The target is GimC subunit beta from the TACK group of archaea: MRMSSEDFLQAKAEELLNELNQVATQLASLKAEYSSIEEALNRLEKLGDVDEVFERIGVIYVKRDRESVIVELKAAKEALETTIKSLEKKERDLRETLNRMLQPTQGS

The starting binder is an antibody Fv: VH: QVQLQQWGAGLLKPSETLSLTCAVYGGSFSYYAWSWIRQPPGKGLEWIGEILFNGQTNYNPSLKSRVTMSVDTSKNQFSLKVSSVTAADTAVYFCARKLFNVPLMLVWGKGTTVTVSS VL: QSVLTQPPSASGTPGQRVSISCSGSSSLIFLSQVWWYQQLPGTAPKLLIFDDDERPSGVPDRFSGSKSGTSASLAISGLRSEDEADYYCAAGLFSSGVAVFGTGTKVTVL

In silico complex, binder last:
Amino acid sequence: MRMSSEDFLQAKAEELLNELNQVATQLASLKAEYSSIEEALNRLEKLGDVDEVFERIGVIYVKRDRESVIVELKAAKEALETTIKSLEKKERDLRETLNRMLQPTQGS
Amino acid sequence: QVQLQQWGAGLLKPSETLSLTCAVYGGSFSYYAWSWIRQPPGKGLEWIGEILFNGQTNYNPSLKSRVTMSVDTSKNQFSLKVSSVTAADTAVYFCARKLFNVPLMLVWGKGTTVTVSS
Amino acid sequence: QSVLTQPPSASGTPGQRVSISCSGSSSLIFLSQVWWYQQLPGTAPKLLIFDDDERPSGVPDRFSGSKSGTSASLAISGLRSEDEADYYCAAGLFSSGVAVFGTGTKVTVL
Repeated sequence: MRMSSEDFLQAKAEELLNELNQVATQLASLKAEYSSIEEALNRLEKLGDVDEVFERIGVIYVKRDRESVIVELKAAKEALETTIKSLEKKERDLRETLNRMLQPTQGS
Repeated sequence: QVQLQQWGAGLLKPSETLSLTCAVYGGSFSYYAWSWIRQPPGKGLEWIGEILFNGQTNYNPSLKSRVTMSVDTSKNQFSLKVSSVTAADTAVYFCARKLFNVPLMLVWGKGTTVTVSS
Repeated sequence: QSVLTQPPSASGTPGQRVSISCSGSSSLIFLSQVWWYQQLPGTAPKLLIFDDDERPSGVPDRFSGSKSGTSASLAISGLRSEDEADYYCAAGLFSSGVAVFGTGTKVTVL
């Protein structure tokens, strides 16, 4: 079952725009999360002689070892950095593809 | 670096529930998704689904009605259940770690062979 | 459901270049990033290529990935006997959260 070439191209453009919008929305959320973690790490490193901190889980707070939390936040920061870089590449590829689809008569 | 160890019952009768568990060592449990993939004998890889660190699940539509995944953050473990098994569910089952929101960036467990008698 | 199709087999002699194609619906390959996995006999798959063309640390540069239009390709240059394995492409849409593996290609070194 095949659509006409014009209908096929329009369907692909709509799918591309949907994917791009969801990637861009998630990137904004991940970058905000990354900034929040960076802020937490900076403050934790400046606290000096504090051995324990509290982690919020929903409506309760749970006591945590400060060093363990730092290790976990650094791991989360690294995972988010990798995720953001991968999605940024995907976003650029999708935008480049959209630009090629919208340009009249393009080689290659 | 991160390691995954998996276990569960390897021999089942038709209609039973398959139950597998995977434990995570040497890494963070947060900011990852936890996946199950299976490989029937002599065949290719089939993605079963994933559970995110926040509890959200994504299942293969062809298996969705029979699949349940869960996570136990206190033990750094995640689990798979497949109900109403048949011989078609005979496979090696792998658990895997997926980087959150990056499809298919996987670190794999060693696999567990599950056989469903006919 | 989407399917990623690979040739069932490919072969070459030591030193040659082998390419494995991965094709699917225009939406799946066109809109997603492609991963490649190597599976040696009796072992779990190992990540070989991510994000279309990136190599993880420890993967030799004789493995390369590419994507063009609705098709992706894995190339193995300088083929060696230890490259005899099954190779799988994989892709998934961010919007759907569903992942798909390719049908697999058995590479034989002659």

The site is helical. The heavy chain meets a largely apolar patch around target L30, A79 and L80, while the light chain covers target L16, V23 and L87 and the charged E19, K89 and K90. Binder residues are marked heavy or light and numbered sequentially along each chain; unmarked residues are the target's. All structures and binding effects are computed rather than measured. Each round alters the parent sequence, the best design so far, and only improvements carry forward.

The first round makes heavy F100Y, replacing a phenylalanine that rests on L30 and shares a backbone hydrogen bond with T83. In the calculation, the replacement appears neutral, and the parent sequence stands. Tyrosine only grazes Q26 and T83, but new packing of light D51 against K89 may compensate.

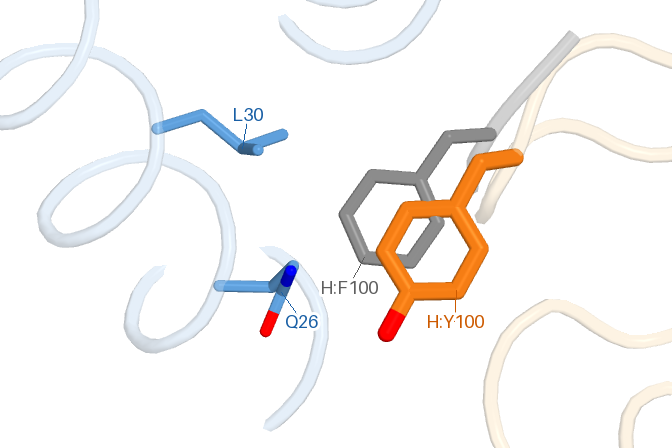
Heavy F100Y near Q26 and L30, with the old side chain gray, the new one orange and target residues blue. Each close-up shows one of several predicted models, with close polar atoms joined by dashes; the description keeps to bonds found in a majority of the models.

Light F94S removes a ring lying against Q22, V23, Q26 and L87. According to the prediction, the binder becomes worse at holding the target. No reliable pose emerges, but serine is presumably too small to cover that surface.

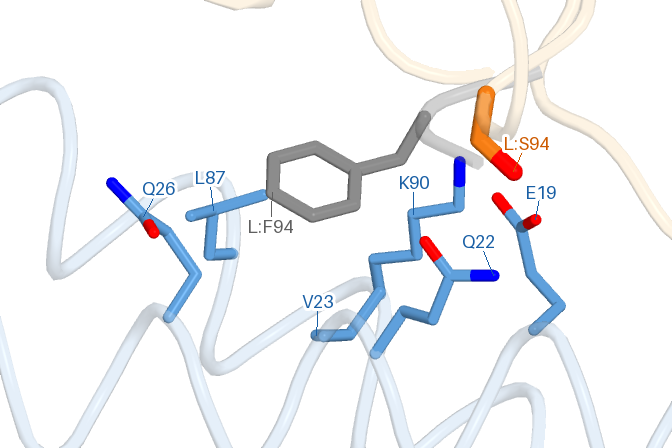
Light F94S laid onto the parent pose, among E19, Q22, V23, Q26 and L87.

Light D52L removes a negative charge close to that of D93. In silico, affinity declines. The leucine cannot be placed with confidence, and the contacts do not explain why relieving an apparent repulsion is costly.

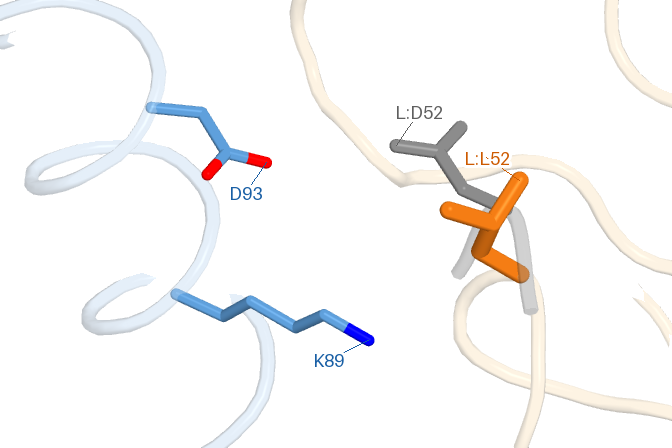
Light D52L beside K89 and D93.

The next round combines heavy Y31L, light Q33Y and light S95P. The old tyrosine hydrogen-bonds to E33 and contacts A76 and L80, the glutamine bonds to the S86 backbone, and the serine bonds to E19. Swapping in all three is expected to leave a weaker binder. Its pose is uncertain; lost hydrogen bonds may contribute, though no single replacement can be blamed.

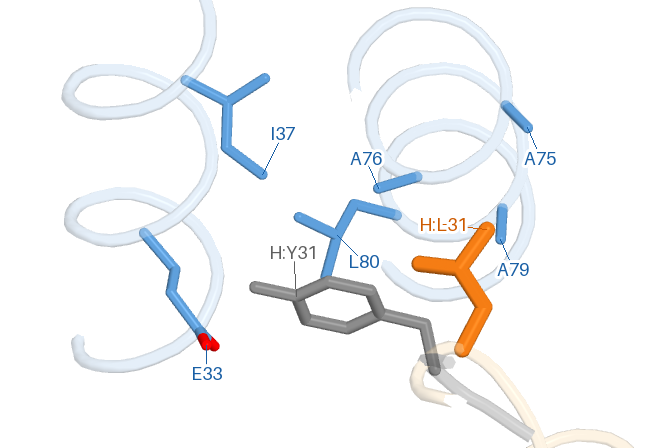
Heavy Y31L laid onto the parent pose, near E33, I37, A76 and L80.

Heavy Y31A alone trims the same tyrosine, which spans E33, A76 and L80, to a methyl group. Modeling suggests that the binder loses affinity. The new contacts are unresolved, but alanine probably lacks the reach to bridge these residues.

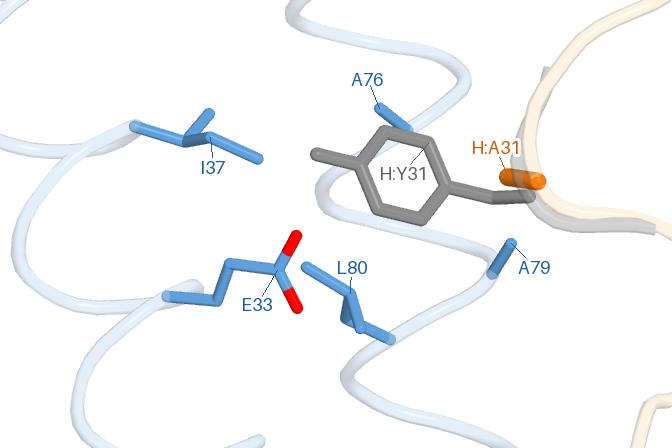
Heavy Y31A laid onto the parent pose, near E33, I37, A76 and L80.

Heavy Y32T replaces the neighboring tyrosine, which merely brushes A79. The variant is predicted to bind worse. It has no dependable pose, and so faint a contact hardly explains the loss; the ring may help shape its loop.

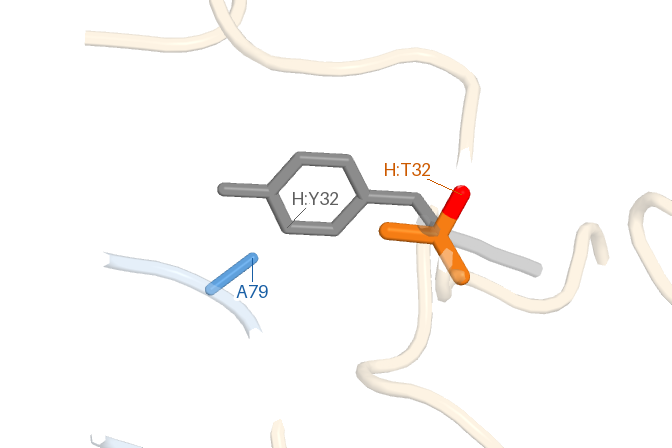
Heavy Y32T beside A79.

Heavy N54R introduces a long, positive side chain where asparagine makes no lasting target contact. In the calculation, it appears to boost binding, and it enters the parent sequence. Arginine makes no lasting contact either, and light F30 loses touch with K12. Attraction to acidic target residues at a distance is possible, but the contacts supply no explanation.

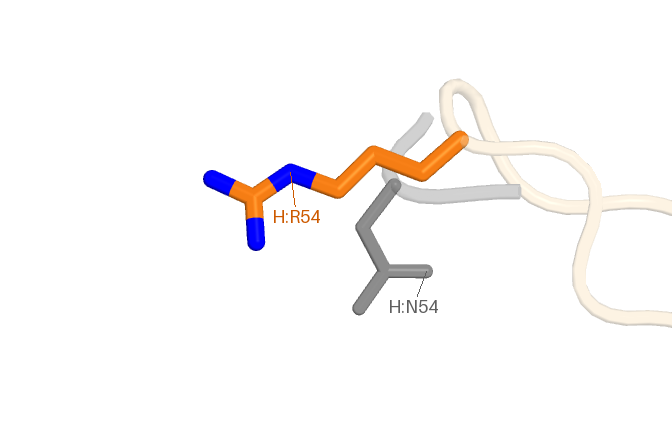
Heavy N54R, with no target residue close enough to draw.

Heavy L99I exchanges a leucine seated on A79, T82 and T83 for its isomer. The prediction makes the binder far worse at holding the target. No clear pose results. Isoleucine branches closer to the backbone, so shape probably matters here beyond hydrophobicity.

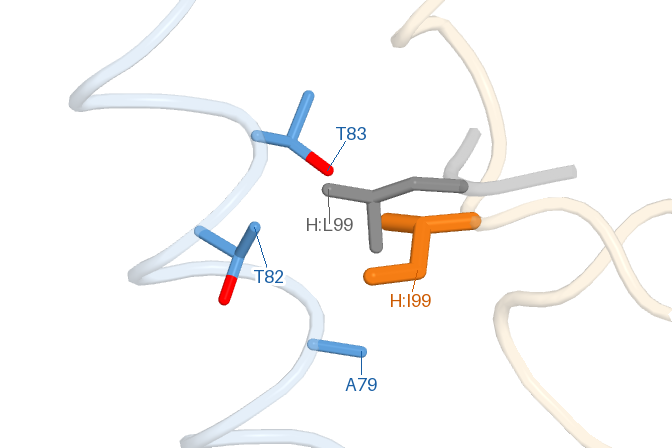
Heavy L99I beside A79, T82 and T83.

Light S32Q lengthens a polar residue that only just reaches K90. Computed affinity improves, and the replacement joins heavy R54 in the parent sequence. Glutamine hydrogen-bonds to both E19 and K90, a pairing suited to an amide that can donate and accept. These bonds apparently outweigh the contacts lost between light S27 and E15, light F30 and M101, and light L31 and K90.

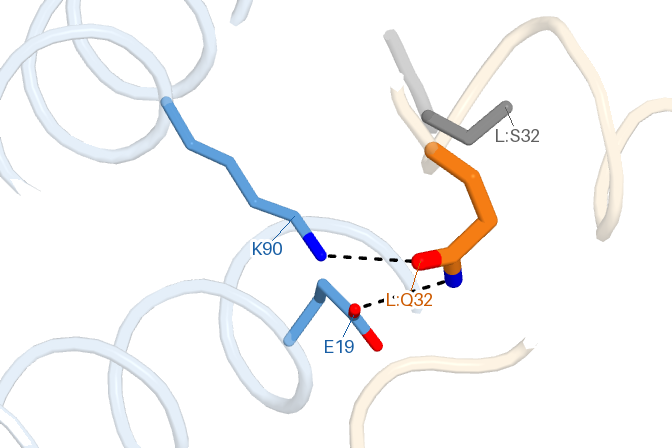
Light S32Q with E19 and K90.

Heavy V102T puts a hydroxyl in place of one methyl of a valine touching T83 and S86. The swap is expected to leave a weaker binder. Threonine keeps no steady hold on the target; since the two residues are similar in shape, added polarity is the likely cause.

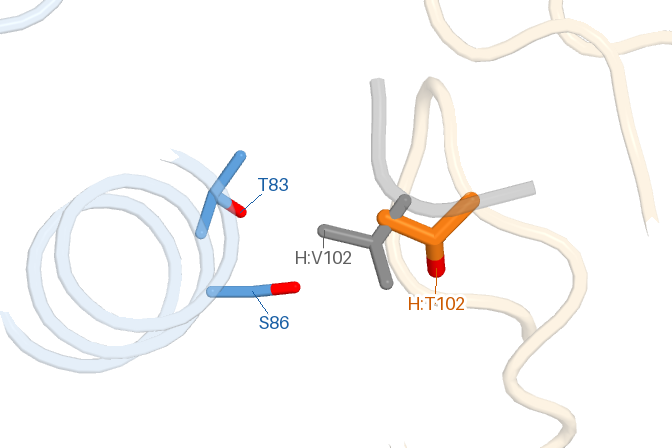
Heavy V102T beside T83 and S86.

Heavy Y31M replaces the ring that now lies across E33, I37, A76 and L80. Modeling suggests a large loss of affinity. The pose is unresolved, but with the alanine result, this implies that an apolar side chain alone cannot stand in for tyrosine's broad, rigid ring and hydroxyl.

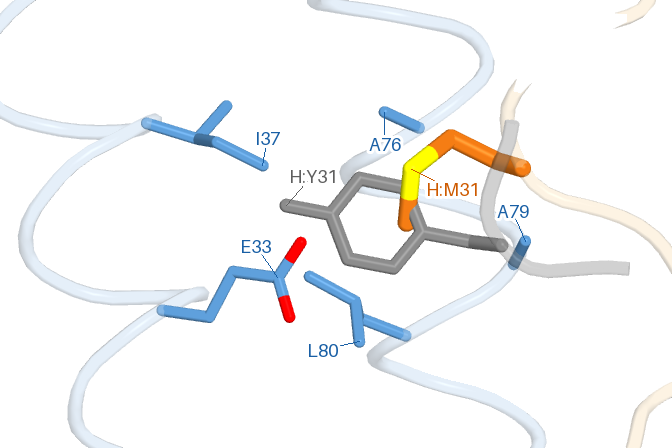
Heavy Y31M among E33, I37, A76, A79 and L80.

Light L31W enlarges a leucine nestled against E15 and L16. The variant is predicted to bind far worse. It yields no trustworthy pose, and the indole may simply not fit the space that leucine occupies.

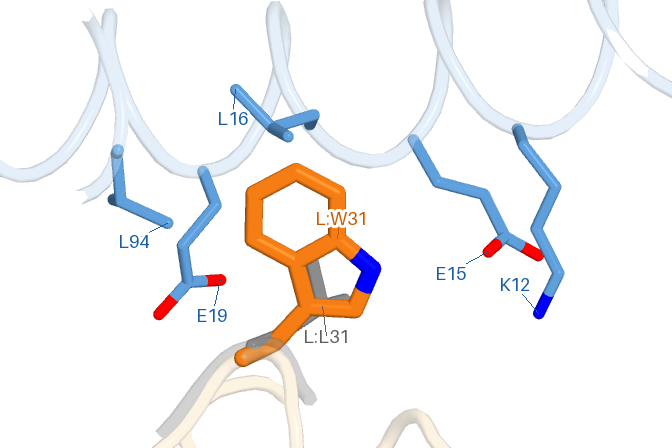
Light L31W laid onto the parent pose, near K12, E15, L16, E19 and L94.

Heavy Y31F, heavy R54N and heavy V102D come together. The tyrosine covers E33, I37, A76 and L80, the arginine now grazes E33, and the valine meets T83 and S86. In the calculation, the combination appears to compromise binding severely. The new contacts are uncertain. Losing the hydroxyl, reversing an earlier gain and charging an apolar position could each contribute.

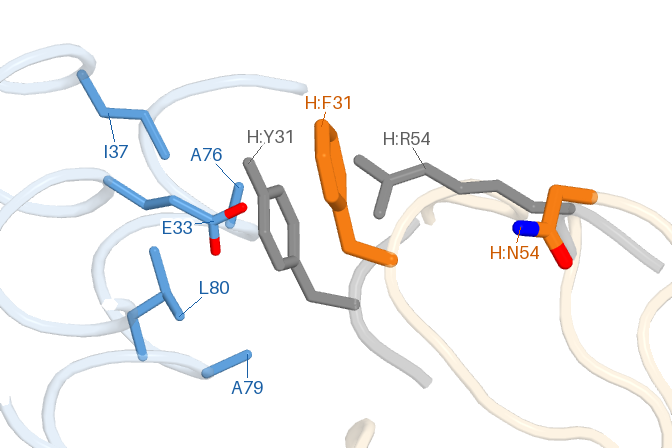
Heavy Y31F and heavy R54N laid onto the parent pose, with E33, I37, A76 and L80.

Another round joins heavy Y32W, light L31V and light S95N. Here the tyrosine rests on A79, the leucine lies against E15 and L16, and the serine skims Q22. According to the prediction, the binder becomes far worse at holding the target. No pose is secure; valine may fall short of leucine's reach, but the three effects cannot be separated.

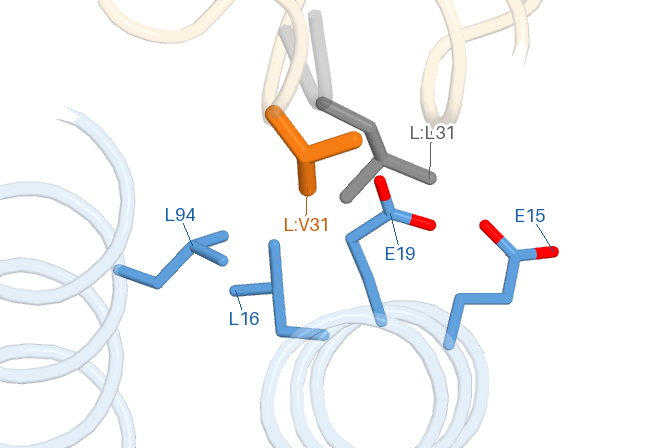
Light L31V near E15, L16, E19 and L94.

Light F30R replaces a ring in contact with L16 and T97. In silico, affinity falls far below that of the parent sequence. Arginine's placement is unclear, but its charge probably suits L16 poorly and may be repelled by nearby K12.

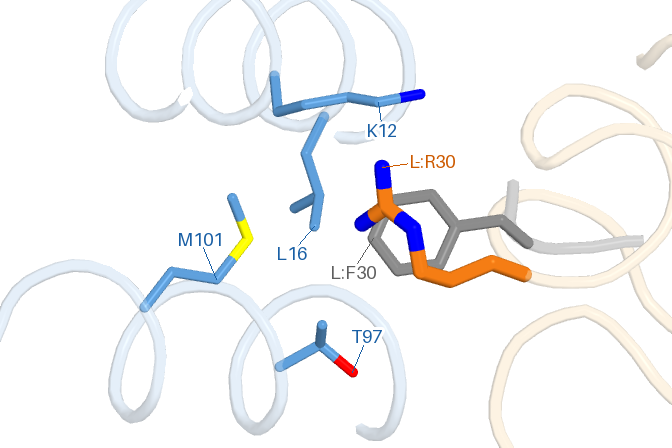
Light F30R laid onto the parent pose, near K12, L16, T97 and M101.

Heavy L52D, heavy K98S and heavy L106D alter three residues with no persistent target contact. Swapping them in is expected to give a stronger binder, and all three are kept. The new residues also lack steady contacts, but heavy V102 gains packing against L87 and light E54 forms a salt bridge with K89. The effect is probably indirect, through loop shape or a more negative charge, and belongs to the set as a whole.

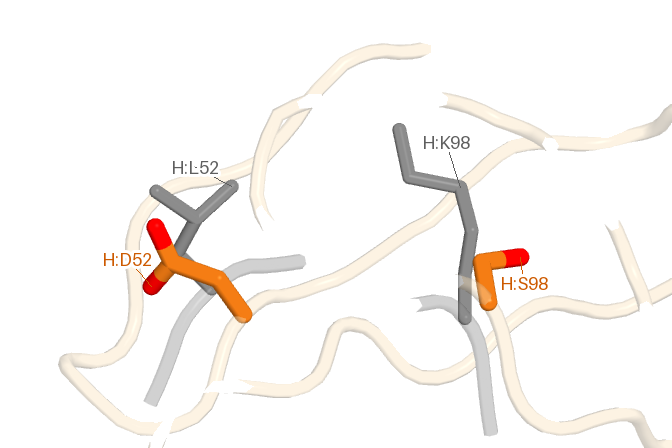
Heavy L52D and heavy K98S, with no target residue close enough to draw.

The best design overall carries heavy L52D, N54R, K98S and L106D with light S32Q, and is predicted to bind far better than the start: VH: QVQLQQWGAGLLKPSETLSLTCAVYGGSFSYYAWSWIRQPPGKGLEWIGEIDFRGQTNYNPSLKSRVTMSVDTSKNQFSLKVSSVTAADTAVYFCARSLFNVPLMDVWGKGTTVTVSS VL: QSVLTQPPSASGTPGQRVSISCSGSSSLIFLQQVWWYQQLPGTAPKLLIFDDDERPSGVPDRFSGSKSGTSASLAISGLRSEDEADYYCAAGLFSSGVAVFGTGTKVTVL

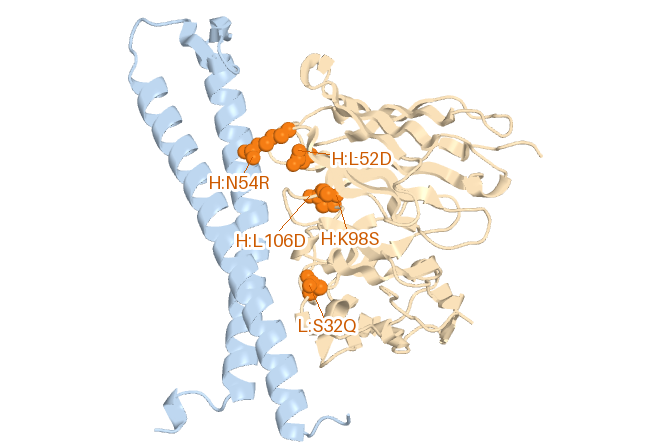
The final complex, with the target pale blue, the binder pale orange and side chains that differ from the start as orange spheres.

In this confidently modeled interface, the predictions favor aromatic rings at heavy Y31, across E33, I37, A76 and L80; at heavy Y32, on A79; at light F30, on K12, L16 and T97; and at light F94, over Q22, V23, Q26 and L87. Heavy F100, on L30, fares about as well as tyrosine. Heavy L99, heavy V102 and light L31 appear to need aliphatic side chains of their present shapes.

Around this packing, the favored design matches the target's polar groups: light Q32 links E19 and K90, light Q33 and light D51 hydrogen-bond to S86, light D53 and light E54 pair with K89, and heavy R54 now forms a salt bridge with E33. The predictions argue against shrinking the rings, reshaping the leucines or making apolar contacts polar, and they prefer light D52 to leucine despite the like charge beside it.